# Fitting a nanobody to Klebsiella ribokinase

The surface covered by this binder lies on Klebsiella ribokinase and spans several β-strands, a short loop and one side of a neighbouring helix.

Target sequence: MRVYVTGNITVDETWSIPDIPKKGASIHGVKVSQDIGGKGANQAIILSRCGIETRLIAATGNDSNGAWIRQQIKNEPLTLLPDGHFNQHSDTSIILNSADGDNAIITNYGGGRYIQPG

Starting nanobody: DVQLQESGGGLVQAGGSLRLSCAASGSGSRPKQMGWWRQAPGKEREFVARILSNGDIGLADSVKGRFTISIDSAENTLALQMNRLKPEDTAVYYCFAFSRSNYWGQGTQVTVSS

In silico complex, binder last:
């Protein structure tokens, strides 16, 4: 059985910061991780790891983030379609986590949005 | 989506200890942040402790030195060890997870008697 998943695929950068910055603030933060994000990508990875033949239909950009995504997907037992990239930057998110348990997300949409179902 | 189930609440005498647990289940994406918040009657929900995926820990000033937060990766459970409990720690304790959205458990009651 073969499953097709459509959705977005992003580079998620997670940061630790003391507080969510106020207007005009300059703060110091530490990068915690960089991961594949996006609901479509996460679903496809889970399905493929469960042994289901999975094809992910998602756009990746023509930038270093797009190349990084395509390299990470090679480590998964799934097929990314289309083969290649769009002439746009990849979707990215900066995820901020404060010392007191708050959070915020900054999202930069690129090519990944244009393949979203519905 | 992440589902959270707390356990370990109860009644304890001041100076005693309790250990809360939170089992996380759901989608395969691991939470970026997990933690504990609490709400006493008539008060706003307040932060207690959180842990990030790299092990970075934040604690409220009111619980530093008394509470310890941890994750058992083998059991996929979040824990809060609460020592030297005070009547002011009486509250409903909520497990919290963040993975692009905020997820909350149903809460477990902790009551500290004098």
């Amino acid at each position: 059985m073969r499953v097709y998943v459509t959705g977005n695929i992003t580079v998620d950068e997670t940061w630790s910061i003391p507080d969510i910055p106020k207007k005009g603030a300059s703060i110091h933060g530490v990068k915690v991780s960089q991961d594949i994000g996006g609901k479509g990508a996460n679903q496809a990875i889970i399905l493929s790891r469960c042994g289901i033949e999975t094809r992910l239909i998602a756009a990746t950009g023509n930038d270093s983030n797009g190349a990084w995504i395509r390299q990470q997907i090679k480590n998964e037992p799934l097929t990314l379609l289309p083969d290649g990239h769009f002439n746009q930057h990849s979707d990215t998110s900066i995820i901020l986590n404060s010392a007191d348990g708050d959070n915020a997300i900054i999202t930069n949409y690129g090519g990944g949005r244009y393949i979203q179902p519905g | 989506d992440v589902q959270l189930q707390e356990s370990g609440g109860g009644l304890v005498q001041a100076g005693g200890s309790l250990r809360l647990s939170c089992a996380a289940s759901g989608s395969g994406s691991r939470p970026k942040q997990m933690g504990w918040w609490r709400q006493a009657p008539g008060k706003e929900r307040e932060f207690v402790a959180r842990i990030l995926s790299n092990g970075d820990i934040g604690l409220a000033d009111s619980v530093k030195g008394r509470f310890t937060i941890s994750i058992d990766s083998a059991e996929n459970t979040l824990a809060l060890q609460m020592n030297r409990l005070k009547p002011e720690d009486t509250a409903v304790y909520y497990c919290f997870a963040f993975s692009r959205s905020n997820y909350w458990g149903q809460g477990t009651q902790v009551t500290v008697s004098s």

On the target, the strands mix hydrophobic residues (V32, I95, I105) with polar ones (T14, S93, N97) and the acids D12 and D35. The loop holds A99 and D100, and the helix presents K39, N42 and I46. Numbering is sequential along each chain and follows no antibody scheme.

All structures and effects below are computed predictions, plausible but untested by experiment. Each design is built on and compared with the best so far, called the parent. The first parent, the starting nanobody, has no reliably modelled position on the target.

## 1. L52F

What does an aromatic ring do in place of the binder's L52, in CDR2? L52F is predicted to diminish binding and is dropped. Neither version docks convincingly, so no contacts explain the result.

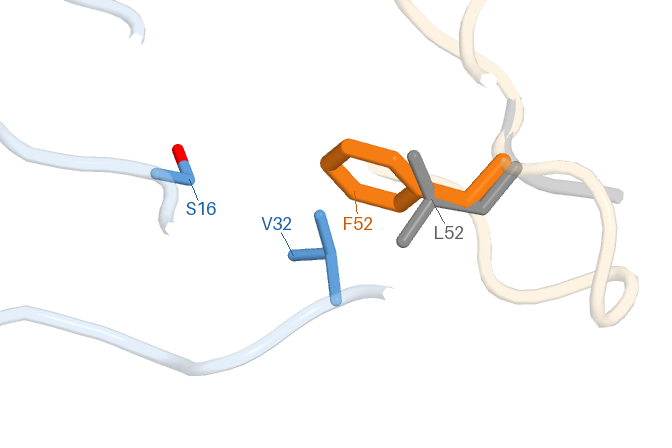
L52F near target S16 and V32, with the parent laid onto the new pose, the old side chain gray, the new one orange and target residues blue. Dashes in these pictures mark polar contacts in a single prediction; the description keeps to bonds found in a majority of the models.

## 2. R50L/R100N

How does the binder fare without two arginines, one in CDR2 and one in CDR3? R50L/R100N is predicted to destabilize the complex, so the parent stays. Two positive charges are gone, but the docking remains too uncertain to interpret.

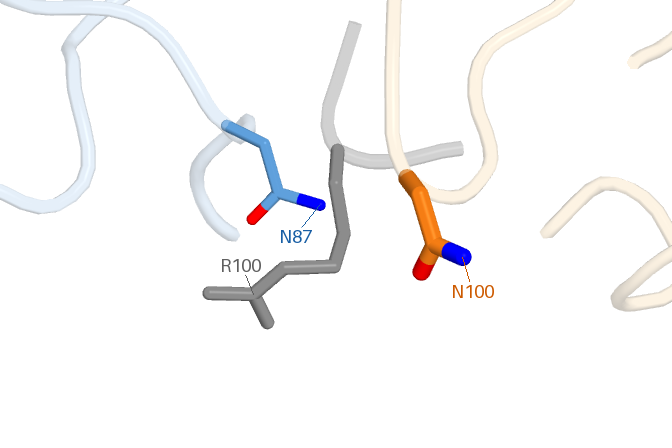
R100N near target N87, with the parent laid onto the new pose.

## 3. Q33I

What if a polar CDR1 glutamine becomes a branched hydrophobic residue? Q33I is predicted to diminish binding and is set aside. Again there is no dependable interface to inspect.

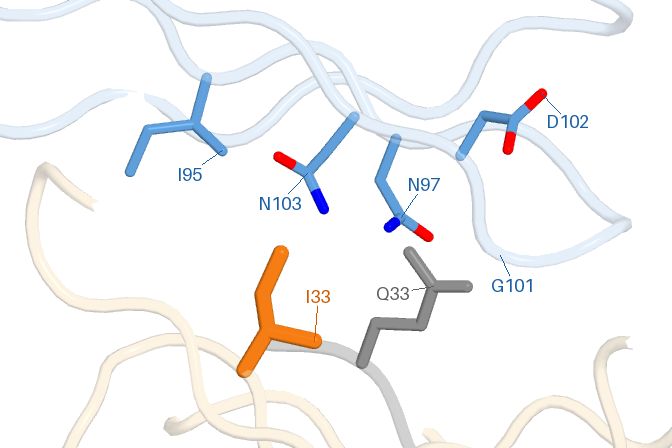
Q33I with target I95, N97, G101, D102 and N103.

## 4. Q33I/L52F

And if the isoleucine and phenylalanine arrive together? Q33I/L52F is predicted to boost binding and becomes the parent.

The nanobody now settles on the target's strands. Its I33 rests against target T14 and N97, while its F52 covers those same residues plus S16 and V32. Each substitution loses alone, so this shared patch probably needs both side chains to be covered well.

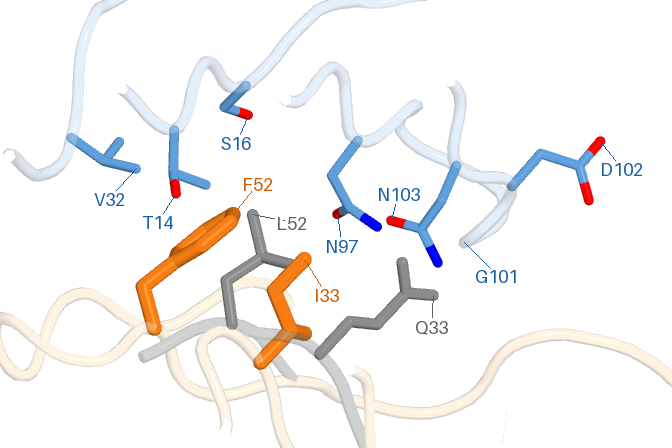
Q33I/L52F with target T14, S16, V32, N97 and G101 to N103.

## 5. S29Q/F98W

What follows from larger side chains in CDR1 and CDR3? S29Q/F98W is predicted to destabilize the complex severely and is discarded. In the parent, S29 only grazes target N42 and I46, whereas F98 lies against target I95, N103 and I105. The variant has no clear placement. Tryptophan may be too bulky, though the glutamine could also contribute.

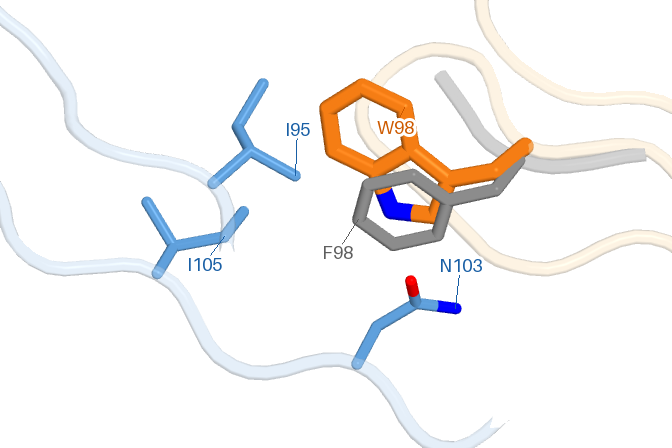
F98W laid onto the parent's pose, beside target I95, N103 and I105.

## 6. F98T

How does a small side chain do at binder position 98? F98T is predicted to diminish binding sharply, so phenylalanine stays. This substitution alone unsettles the docking, probably because threonine cannot span target I95 and I105 as the ring does.

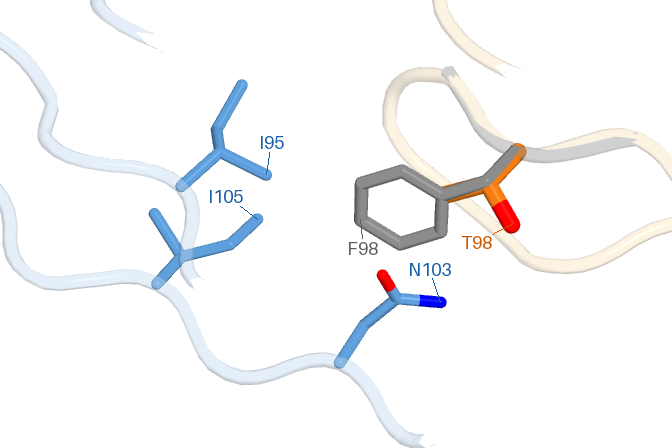
F98T laid onto the parent's pose, beside target I95, N103 and I105.

## 7. S99D

What does an acid do at the next CDR3 position? S99D is predicted to stabilize the complex and is carried forward.

The serine has no consistent partner, but the aspartate hydrogen-bonds to target N42. Elsewhere, binder K32 gains contact with target D35, and binder R50 loses a hydrogen bond to the backbone of target A99. The new acid also sits near target D12, so the gains apparently outweigh some charge repulsion.

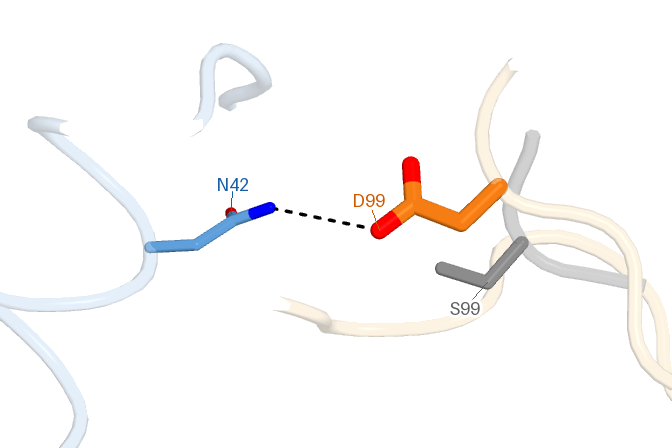
S99D with target N42.

## 8. F52A

What happens when the binder's F52 is trimmed to alanine? F52A is predicted to destabilize the complex greatly and is not kept. A methyl group cannot reach across target T14, S16, V32 and N97, which likely explains why the nanobody no longer finds a definite position.

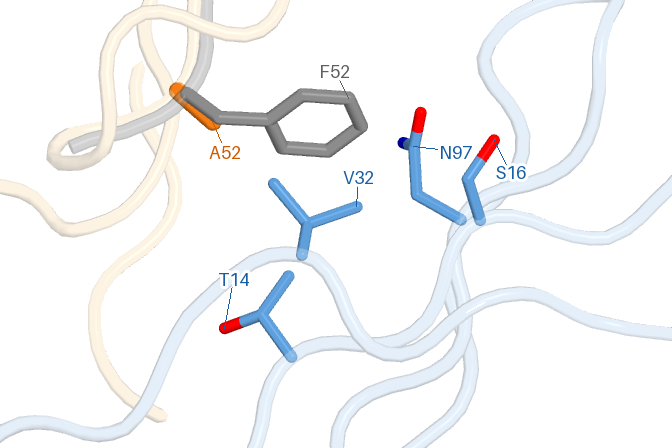
F52A laid onto the parent's pose, beside target T14, S16, V32 and N97.

## 9. I33S/S53K/F98S

What about two serines and a lysine, spread over the three CDRs? I33S/S53K/F98S is predicted to diminish binding steeply, leaving the parent in place.

In the parent, I33 contacts target T14 and N97, F98 contacts target I95 and N103, and S53 hydrogen-bonds to target S33 and D35. With all three altered, docking becomes unreliable, and no single substitution can be blamed.

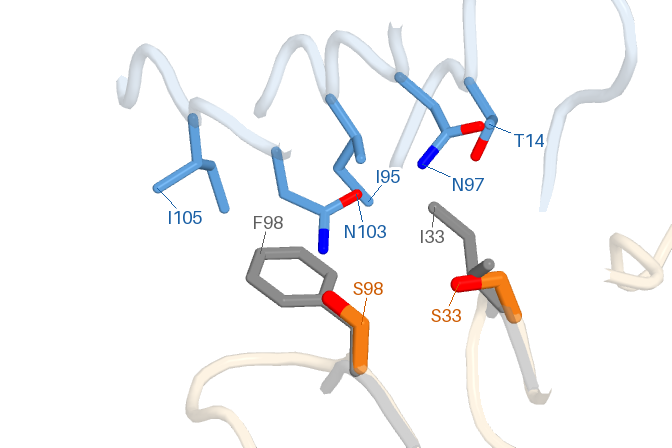
I33S and F98S laid onto the parent's pose, beside target T14, I95, N97, N103 and I105.

## 10. R100S

How does serine compare with the binder's CDR3 arginine? R100S is predicted to diminish binding greatly, and the arginine is retained.

R100 forms a salt bridge with target D12, hydrogen-bonds to target S93 and leans on target I105. Serine merely brushes I105, and binder R30 also loses contact with target I45. The nanobody still docks, but serine seems too short to reach the polar partners.

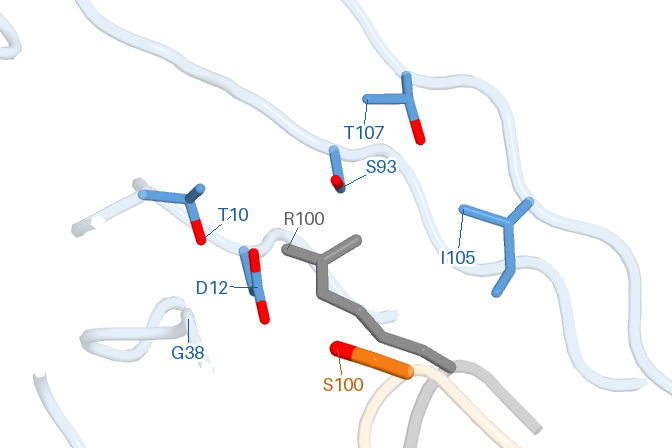
R100S with target T10, D12, G38, S93, I105 and T107.

## 11. F52M/R100D

What comes of pairing a flexible methionine with a charge reversal? F52M/R100D is predicted to destabilize the complex severely and is dropped. No trustworthy pose remains. Methionine lacks the flat face that covers target T14 and V32, and aspartate may repel the arginine's partner, target D12. Either could be responsible.

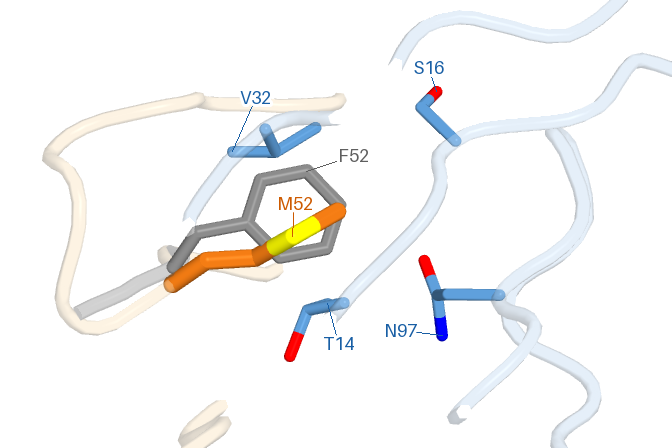
F52M laid onto the parent's pose, beside target T14, S16, V32 and N97.

## 12. G26F/F98N

What if CDR1 gains a ring while CDR3 gives one up? G26F/F98N is predicted to diminish binding sharply, so the parent stands. Binder G26 only skims target I46, while F98 presses against target I95 and N103. The variant's uncertain docking echoes F98T, although replacing glycine may also disturb CDR1.

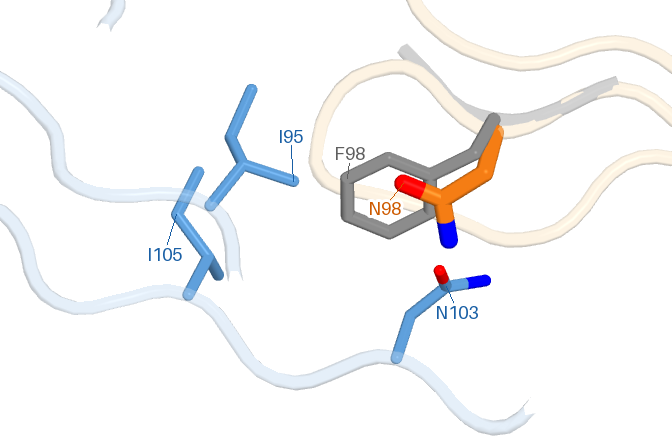
F98N laid onto the parent's pose, beside target I95, N103 and I105.

## 13. I57T

What does a more polar residue do at position 57 in CDR2? I57T is predicted to boost binding and joins the parent. Neither side chain makes lasting contact with the target, but binder R50 regains its hydrogen bond to the backbone of target A99. The effect may be indirect, through the way CDR2 sits.

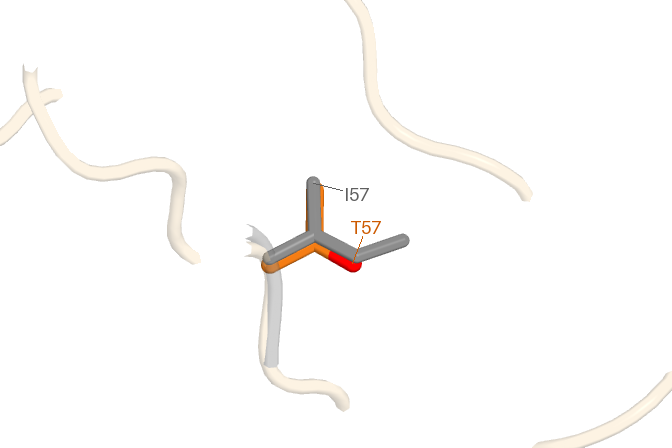
I57T, with no target residue close enough to draw.

## 14. S29T/F98Y

How do an extra methyl and an extra hydroxyl play out? S29T/F98Y is predicted to destabilize the complex greatly and is discarded.

The model can no longer place the binder reliably. Since the parent's S29 is marginal to the interface, a plausible cause is that tyrosine's hydroxyl fits poorly near target I95 and I105. The threonine cannot be ruled out, however.

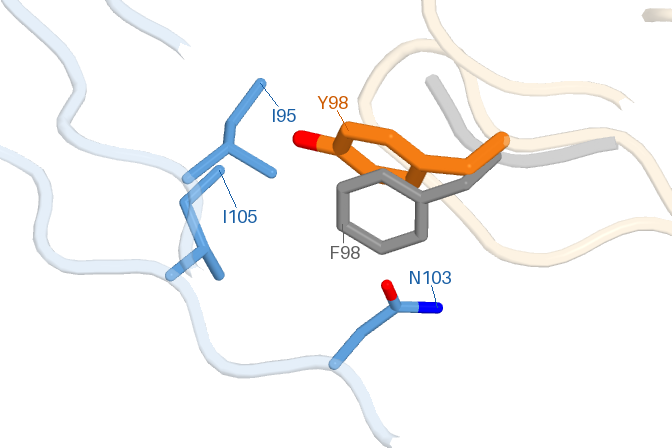
F98Y laid onto the parent's pose, beside target I95, N103 and I105.

## 15. G28D/F52Y/R100Q

What results from an acid in CDR1, a tyrosine in CDR2 and a glutamine in CDR3? G28D/F52Y/R100Q is predicted to stabilize the complex and becomes the parent.

Binder D28 keeps glycine's backbone hydrogen bond to target N42, and adds contact with target Q43 and a salt bridge to target K39. Y52 still covers target T14, V32 and N97 and now hydrogen-bonds to N97, though it no longer touches S16. Binder N54 also stops packing against target V32.

Q100 preserves arginine's hydrogen bond to target S93 but gives up the contacts with I105 and T107. The salt bridge from this position to target D12 is already absent in the parent. The new polar interactions plausibly outweigh the losses, but the credit belongs to the three substitutions as a set.

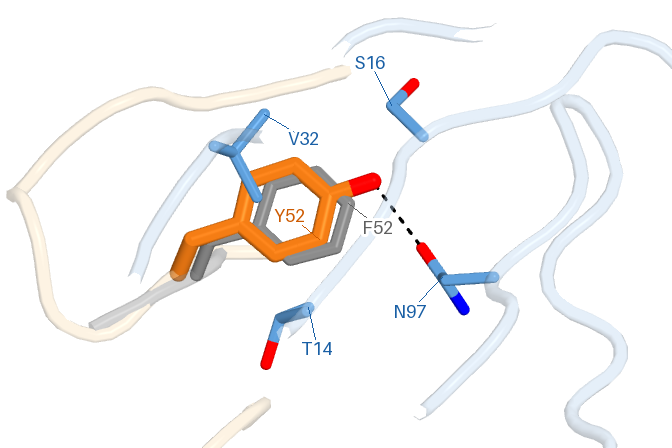
F52Y with target T14, S16, V32 and N97.

## 16. S27N/Y52M/S53T

What if two binder serines grow slightly and the tyrosine becomes methionine? S27N/Y52M/S53T is predicted to diminish binding steeply and is not kept.

In the parent, S27 lightly touches the target helix, Y52 covers the strands, and S53 hydrogen-bonds to target S33 and D35. The variant lacks a settled pose. Losing the ring fits the F52A result, though the other substitutions may add to the cost.

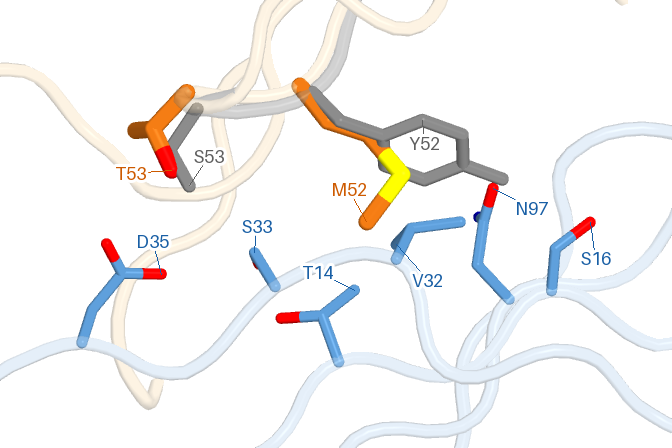
Y52M and S53T laid onto the parent's pose, beside target T14, S16, V32, S33, D35 and N97.

## 17. R50Y/N54L/Q100T

How do less polar residues fare in CDR2 and CDR3? R50Y/N54L/Q100T is predicted to destabilize the complex severely, so the parent remains.

All three original residues make hydrogen bonds: R50 to target N97 and the backbone of S98 and A99, N54 to the backbone of target V32, and Q100 to target S93. Disrupting these together may be why the docking becomes uncertain.

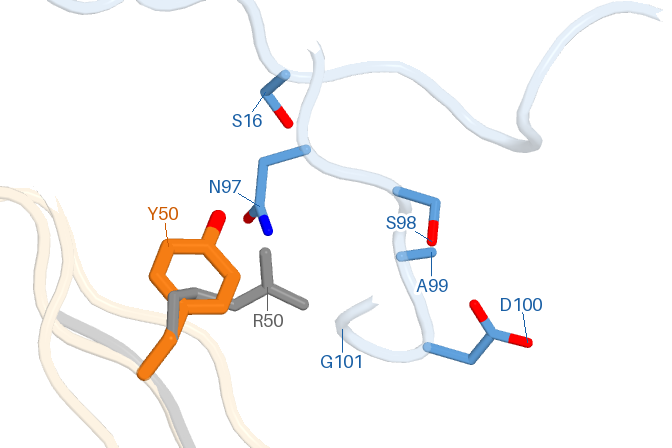
R50Y laid onto the parent's pose, beside target S16 and N97 to G101.

## What this target wants

The best design overall is design 15, which carries G28D/Q33I/L52Y/I57T/S99D/R100Q. It has a confidently modelled interface and is predicted to bind far better than the start.

Final nanobody: DVQLQESGGGLVQAGGSLRLSCAASGSDSRPKIMGWWRQAPGKEREFVARIYSNGDTGLADSVKGRFTISIDSAENTLALQMNRLKPEDTAVYYCFAFDQSNYWGQGTQVTVSS

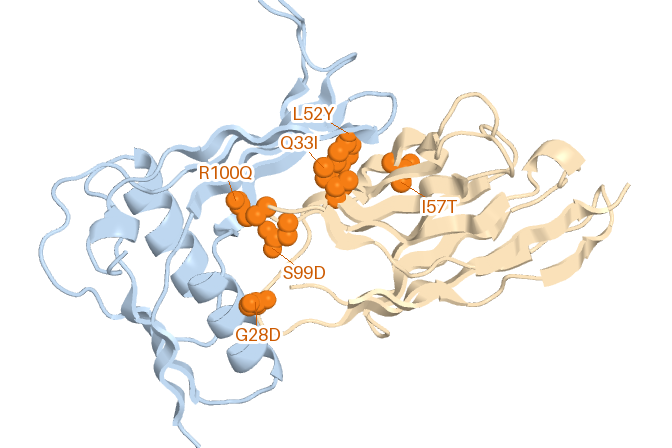
The final complex, with the target pale blue, the binder pale orange and side chains that differ from the start as orange spheres.

The predictions favor two packing anchors on the target's strands. One pairs the binder's I33 with phenylalanine or tyrosine at 52, over target T14 and N97. The other sets binder F98 against target I95, N103 and I105.

Around these, they favor polar partners: aspartates at binder 28 and 99 for target K39 and N42, and a long hydrogen-bonding residue at 100, arginine or glutamine, to reach target S93. Binder R50, S53 and N54 supply further hydrogen bonds, though none is tested alone, and T57 appears to help indirectly.

The predictions argue against removing the ring at 52, shortening residue 100 or replacing several hydrogen-bonding residues at once. They also favor leaving F98 untouched, since every design that alters it is predicted to bind far more weakly.